The surface that this nanobody covered on ArdA, an antirestriction protein from Listeria booriae, ran from a helical region across neighbouring strands and loops. It was rich in aspartates and glutamates, with nonpolar prolines and isoleucines lying among them.

The target sequence was: MEQMQVYIVNLGKYNEGISQGAWFNLPVAYEVVAEKIGLNKQYEEYAIHDYEAPFKISEFNNLDFLNRIANQIEEKQGNPAIDYLDKFVEDGWYENFEDALDGIGAVHICENCSTMQDVAIEFVESQSYYSDMPSIISFNINYEAVAKQLADEGYYYVTGDGIVFQRFEG

The starting nanobody (VHH) sequence was: EVQLVESGGGLVQPGGSLRLSCVGSGRTSRIAHMGWYRQAPGQEPEFLARIFRTGIIQYADSVKGRFTISRDLAKSTVYLQMDYLKPEDTAVYYCNAVLGWSLETAWGQGTQVTVSS

Every structure and every effect on binding described here was computed, not measured. Residues are numbered sequentially along each chain, not by an antibody scheme.

In the starting model, R27 and R30 of the binder's CDR1 formed salt bridges with target E52. CDR2 lay over target P80, I109 and I163, while W101 of CDR3 sat among target residues including M4, P54 and I73. All three loops met at the target's helical D83.

## Trial 1: Position 58 in CDR2

Q58→Y replaced a binder glutamine that hydrogen-bonded to the backbone of E111, in a target loop. The substitution was expected to hurt binding badly, and the nanobody could no longer be placed on the target with confidence. A rigid tyrosine probably could not reproduce the amide's hydrogen bond. The starting design remained the current lead.

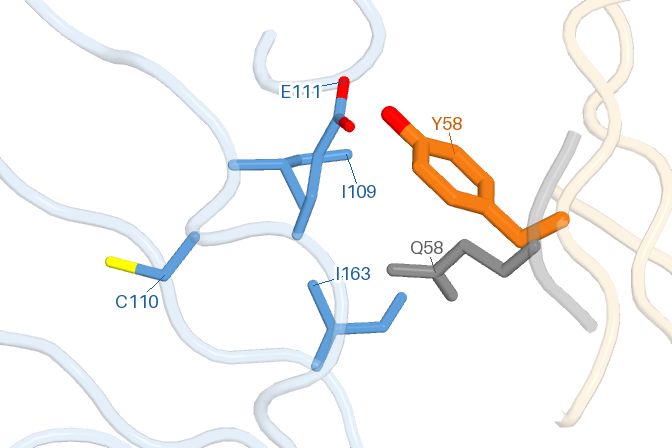
Q58→Y beside target I109, C110, E111 and I163, with the old side chain in gray, the new one in orange and target residues in blue. Only one of the repeated predictions is pictured each time, with dashes for its possible hydrogen bonds; some don't hold up in repeat predictions, and the text doesn't count them.

## Trial 2: Positions 98 and 100 in CDR3

V98→T/G100→L changed two binder residues that only grazed the target, V98 at D161 and G100 at D83. Together they were expected to hurt severely, and no reliable complex emerged. Leucine may have crowded the target or denied the loop a conformation open to glycine, but its effect could not be separated from the threonine's.

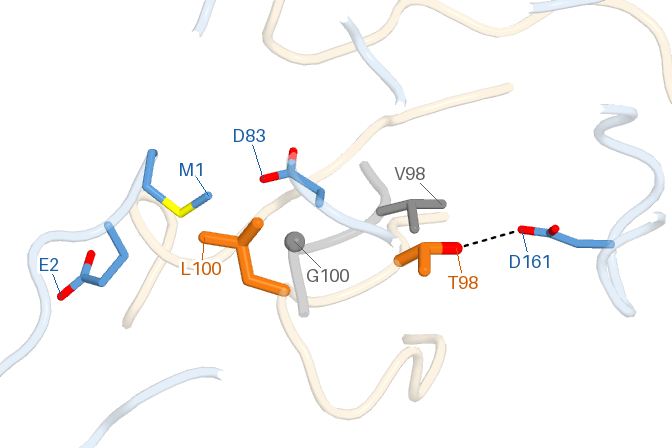
V98→T/G100→L with target M1, E2, D83 and D161.

## Trial 3: Position 56 in CDR2

I56→G removed a binder side chain that rested against target P80. This too was expected to hurt a great deal, and the binding mode became uncertain. Glycine offers no side chain to cover the proline ring and also loosens the backbone, either of which could have unsettled CDR2.

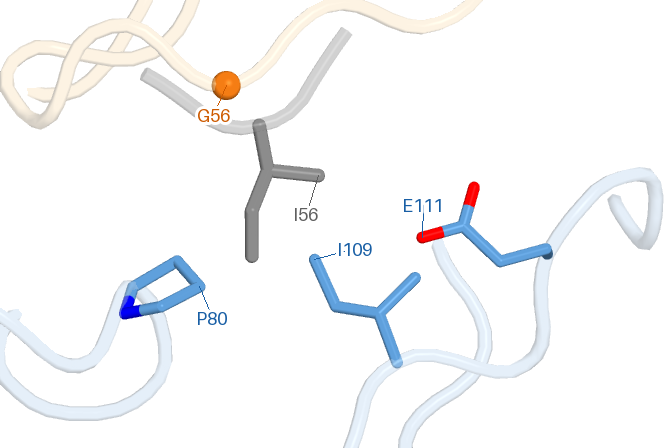
I56→G near target P80, I109 and E111.

## Trial 4: Position 32 in CDR1

Binder A32 sat against target D83, and A32→E made it longer and acidic. The change was expected to hurt heavily, leaving no dependable placement. A carboxylate beside an aspartate suggested repulsion, though the extra bulk alone might have been enough.

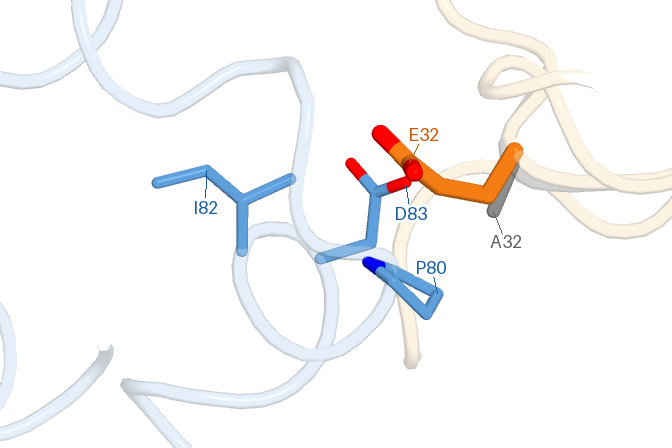
A32→E laid onto the earlier design's pose, with target P80, I82 and D83.

## Trial 5: Positions 34 and 99

M34→R/L99→K put basic side chains into CDR1 and CDR3, where neither original residue had a steady contact with the target. The pair was expected to help, and it became the current lead, so both substitutions were carried forward.

Binder K99 formed a salt bridge with E52, on a target strand, while R34 still had no lasting partner across the interface. Lysine suited this acidic surface, making the bridge a plausible source of the gain. Neither substitution was tried alone, however, and an indirect contribution from R34 remained possible.

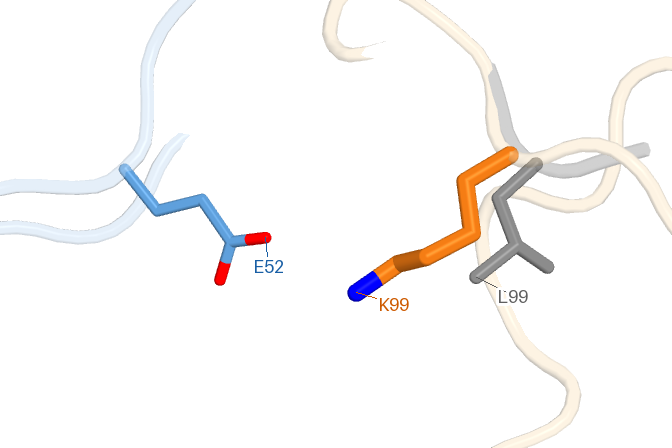
L99→K with target E52.

## Trial 6: Lysine at position 32

A32→K returned to the binder alanine that lay against target D83, this time with a positive charge. It was expected to hurt greatly relative to the new lead, and no convincing arrangement was found. Lysine could in principle have paired with the aspartate. Since both charges fared poorly here, the likelier problem was a lack of room for a long side chain.

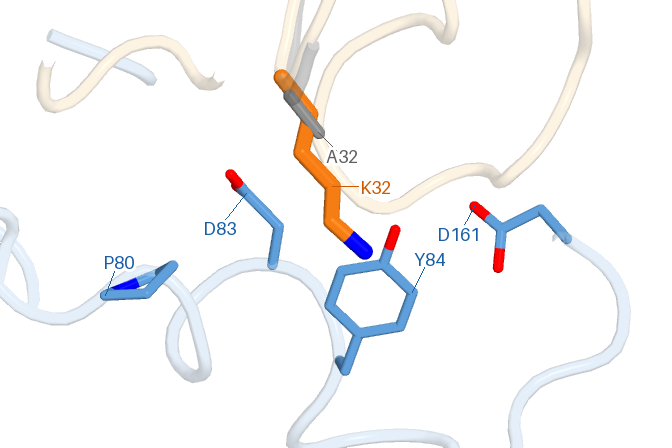
A32→K superimposed on the earlier design's pose, with target P80, D83, Y84 and D161.

## Trial 7: Positions 33 and 103

H33→R/L103→W enlarged two binder residues. H33 in CDR1 hydrogen-bonded to target Y84 and D161, and L103 in CDR3 leaned on target Y84 and K87. The combination was expected to hurt substantially, and the model was too uncertain to show new contacts. Arginine may have overshot the histidine's partners, or tryptophan may have been too large to lie along the helix.

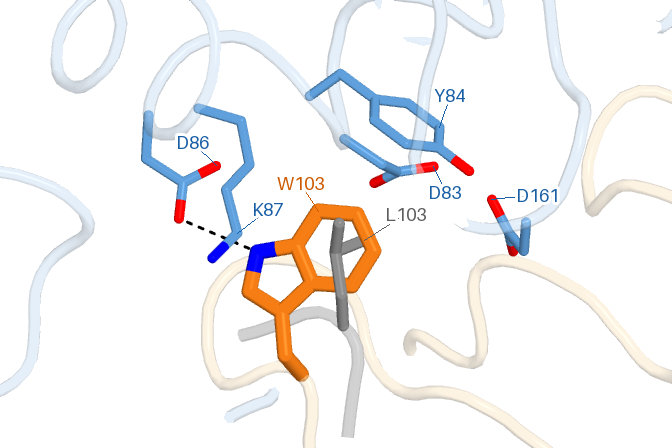
L103→W with target D83, Y84, D86, K87 and D161.

## Trial 8: Positions 29 and 100

In S29→L/G100→T, the binder's CDR1 serine had only brushed target E2, and its CDR3 glycine had done the same at target D83. These substitutions were expected to hurt badly, with no well-defined complex resulting. Both variants that replaced G100 had now suffered, which hinted that the loop needed glycine next to W101, although each carried a second substitution.

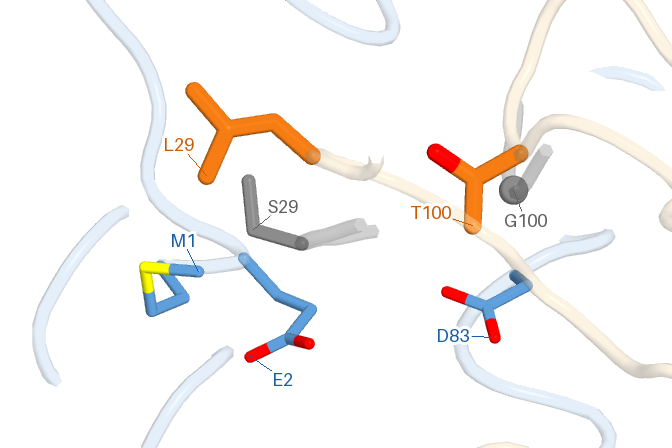
S29→L/G100→T with target M1, E2 and D83.

## Trial 9: Position 52 in CDR2

F52→N exchanged a binder ring that covered target P80, I109 and I163 for a small amide. The exchange was expected to hurt severely, and the nanobody had no clear seat on the target. Phenylalanine had spanned a nonpolar patch between helix and strands, which asparagine was probably too short and too polar to cover.

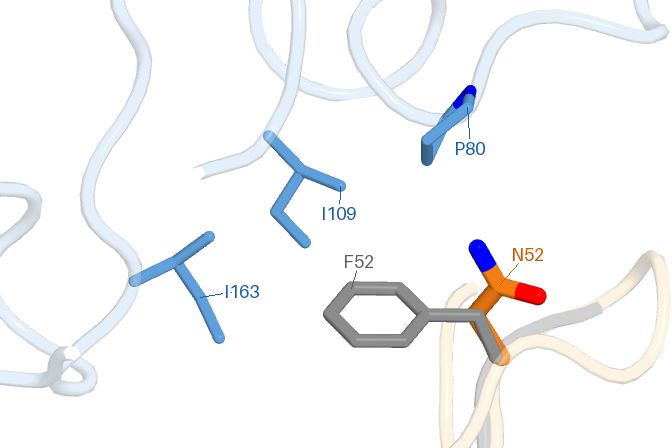
F52→N laid onto the earlier design's pose, with target P80, I109 and I163.

## Trial 10: Position 101 in CDR3

W101→Y swapped one aromatic residue for another. The binder's tryptophan nestled against target M4, P54, I73 and D83, hydrogen-bonded to the backbone of I82, and shared a main-chain hydrogen bond with D83. Tyrosine was expected to hurt by a wide margin.

Y101 instead lay against target D86 and E90 and hydrogen-bonded to the latter. Binder L103 also shifted, leaving target Y84 and K87 for G160. The smaller ring apparently could not supply the indole's combination of broad surface and well-placed donor, so CDR3 settled differently.

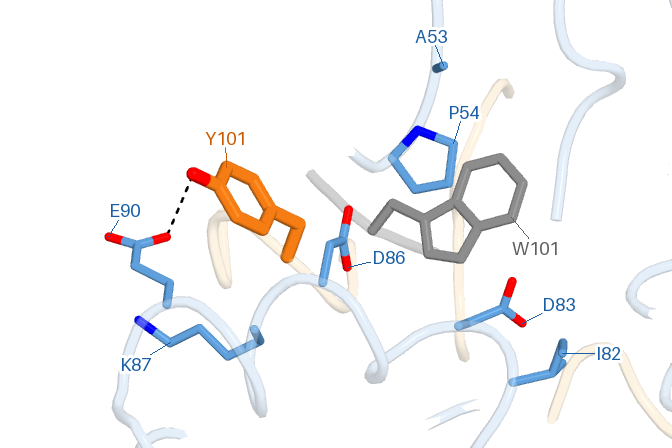
W101→Y with target residues including P54, I82, D83, D86 and E90.

## Trial 11: Positions 53 and 58

R53→A/Q58→Y altered two polar residues of the binder's CDR2. In the current lead, R53 formed a salt bridge with target D83, while Q58 touched target E111 and hydrogen-bonded to the backbone of C110 and E111. The pair was expected to hurt, though less drastically than the earlier losses.

A53 had no stable contact, and Y58 lay against target I109 and E111 without the hydrogen bonds. Binder T54 also lost touch with target P80, and W101 lost its bond to the I82 backbone. The missing polar contacts were a likely cause, but the contacts did not explain why the penalty was milder than for Q58→Y alone in the starting design.

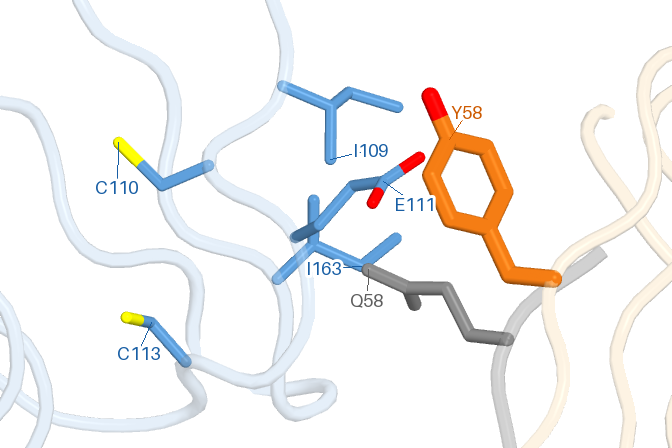
Q58→Y with target I109, C110, E111, C113 and I163.

## Trial 12: Position 50 in CDR2

R50→M replaced a binder arginine that lay along target I163 and hydrogen-bonded to the backbone of D161. Methionine was expected to hurt greatly, and its model gave no trustworthy interface. It kept a long, flexible chain, so the loss probably reflected the missing guanidinium group, with its hydrogen bond and positive charge.

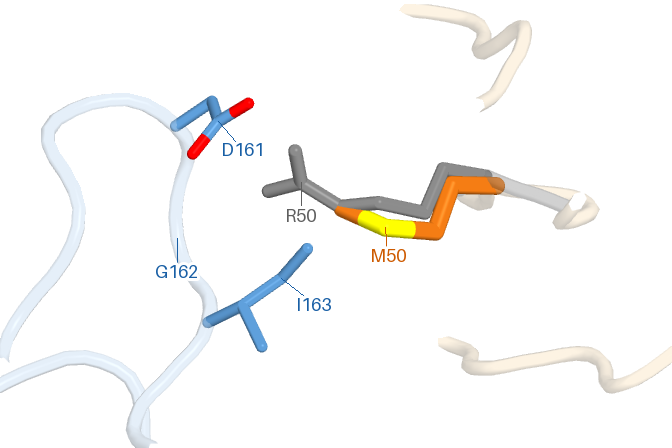
R50→M with target D161, G162 and I163.

## Trial 13: Aspartate at position 52

F52→D revisited the binder phenylalanine seated on target P80, I109 and I163. It was expected to hurt heavily, and the complex could not be modelled with confidence. As with asparagine, a short polar group seemed a poor match for this nonpolar patch. The neutral amide had also fared badly, so charge was not needed to explain the result.

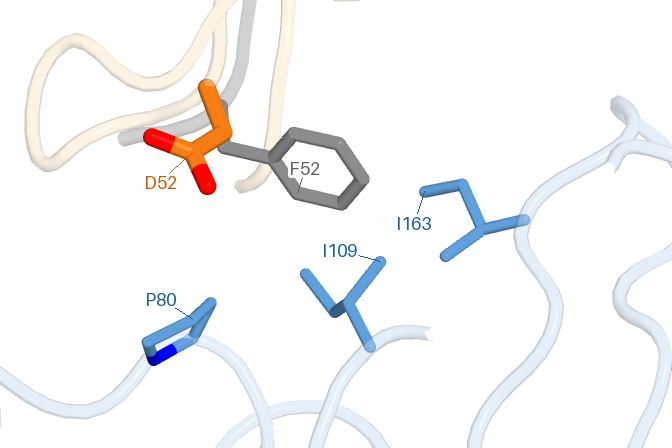
F52→D with target P80, I109 and I163.

## Trial 14: Positions 27 and 32 in CDR1

R27→L/A32→R changed binder R27, which had no persistent target contact in the current lead, and A32, which still abutted target D83. The double substitution was expected to hurt severely and yielded no credible binding mode. A cost from losing R27 could not be excluded, but the result fitted the idea that position 32 had little room, as glutamate and lysine had suggested.

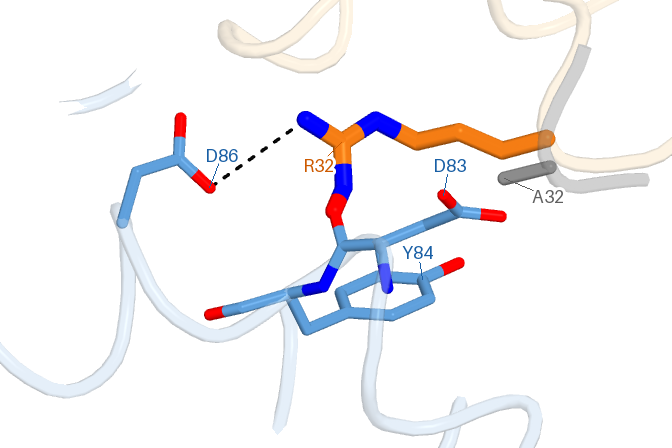
A32→R with target D83, Y84 and D86.

## Trial 15: Arginine at position 101

W101→R put a positive charge in place of the binder tryptophan that contacted target M4, P54, I73 and D83 and bonded to the backbone at I82 and D83. Arginine was expected to hurt a great deal, and no secure placement remained. Despite the acidic residues nearby, a flexible cation probably could not fill the space of the indole, just as tyrosine had not.

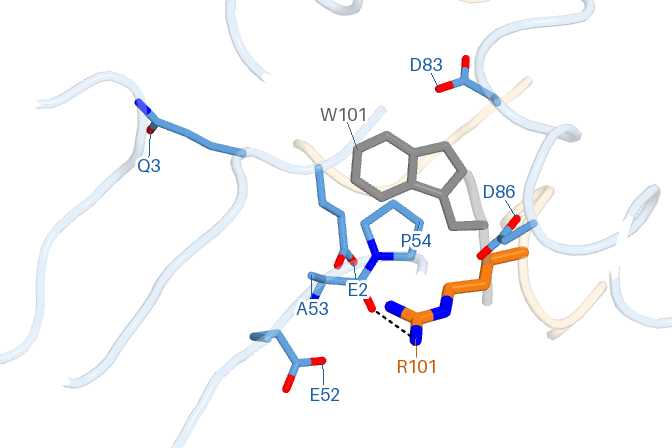
W101→R with target residues including E2, E52, P54, D83 and D86.

## Trial 16: Leucine at position 56

I56→L moved the branch point of a binder side chain that, in the current lead, touched target P80, I109 and E111. The substitution was expected to help, and it joined R34 and K99 in the new lead.

L56 stayed against target I109 and E111 but left P80. Over in CDR1, binder R30 switched its salt bridge from target E52 to D83. Leucine may have fitted more comfortably while keeping the nonpolar bulk that glycine lacked, or the gain may have come through the rearranged bridge. The contacts alone did not settle this.

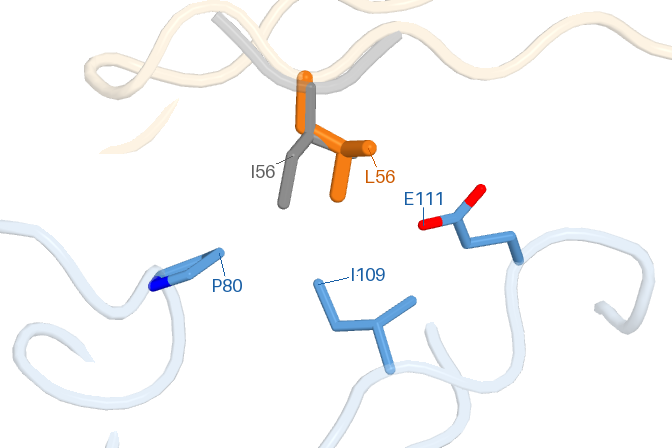
I56→L with target P80, I109 and E111.

## Trial 17: Asparagine at position 58

Q58→N shortened by one methylene the binder side chain that hydrogen-bonded to the backbone of target E111. The shorter amide was expected to hurt badly, and the current lead stood. N58 only skimmed target I109 and E111, and binder L56 lost its packing against both. Taken with the tyrosine variants, this suggested that the position needed both an amide and glutamine's reach.

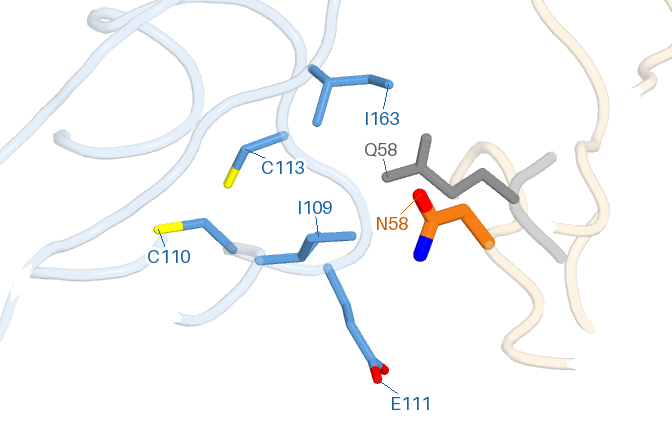
Q58→N with target I109, C110, E111, C113 and I163.

## The best design and what the target favored

The best design was that of trial 16, carrying M34→R/I56→L/L99→K. It was predicted to bind far better than the start, with a confidently modelled interface.

Its sequence was: EVQLVESGGGLVQPGGSLRLSCVGSGRTSRIAHRGWYRQAPGQEPEFLARIFRTGLIQYADSVKGRFTISRDLAKSTVYLQMDYLKPEDTAVYYCNAVKGWSLETAWGQGTQVTVSS

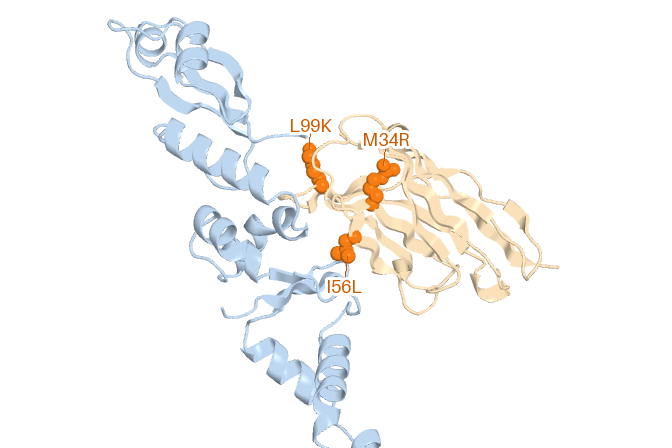
The whole final complex, with the target in pale blue, the binder in pale orange and the side chains that differ from the start as orange spheres.

In this model target E52 paired with binder R27, and the K99 bridge was no longer among the contacts. The predictions therefore seemed to favor basic residues near the target's carboxylates without depending on one fixed pairing.

At the heart of the interface, they favored tryptophan at binder position 101, packed among target M4, P54 and I73 and bonded to the helix backbone. The patch formed by target P80, I109 and I163 was best served by phenylalanine at 52, with leucine alongside at 56. Glutamine at 58 and arginine at 50 supplied hydrogen bonds to the target backbone at E111 and D161, respectively. Binder H33, R53, G100 and L103 also looked worth keeping, although each was changed only alongside another residue.

The predictions argued against long or charged side chains at binder position 32, small polar ones at 52, removal of the side chain at 56, and even close substitutes for W101 or Q58. Added positive charge was favored only where it displaced no existing contact with the target.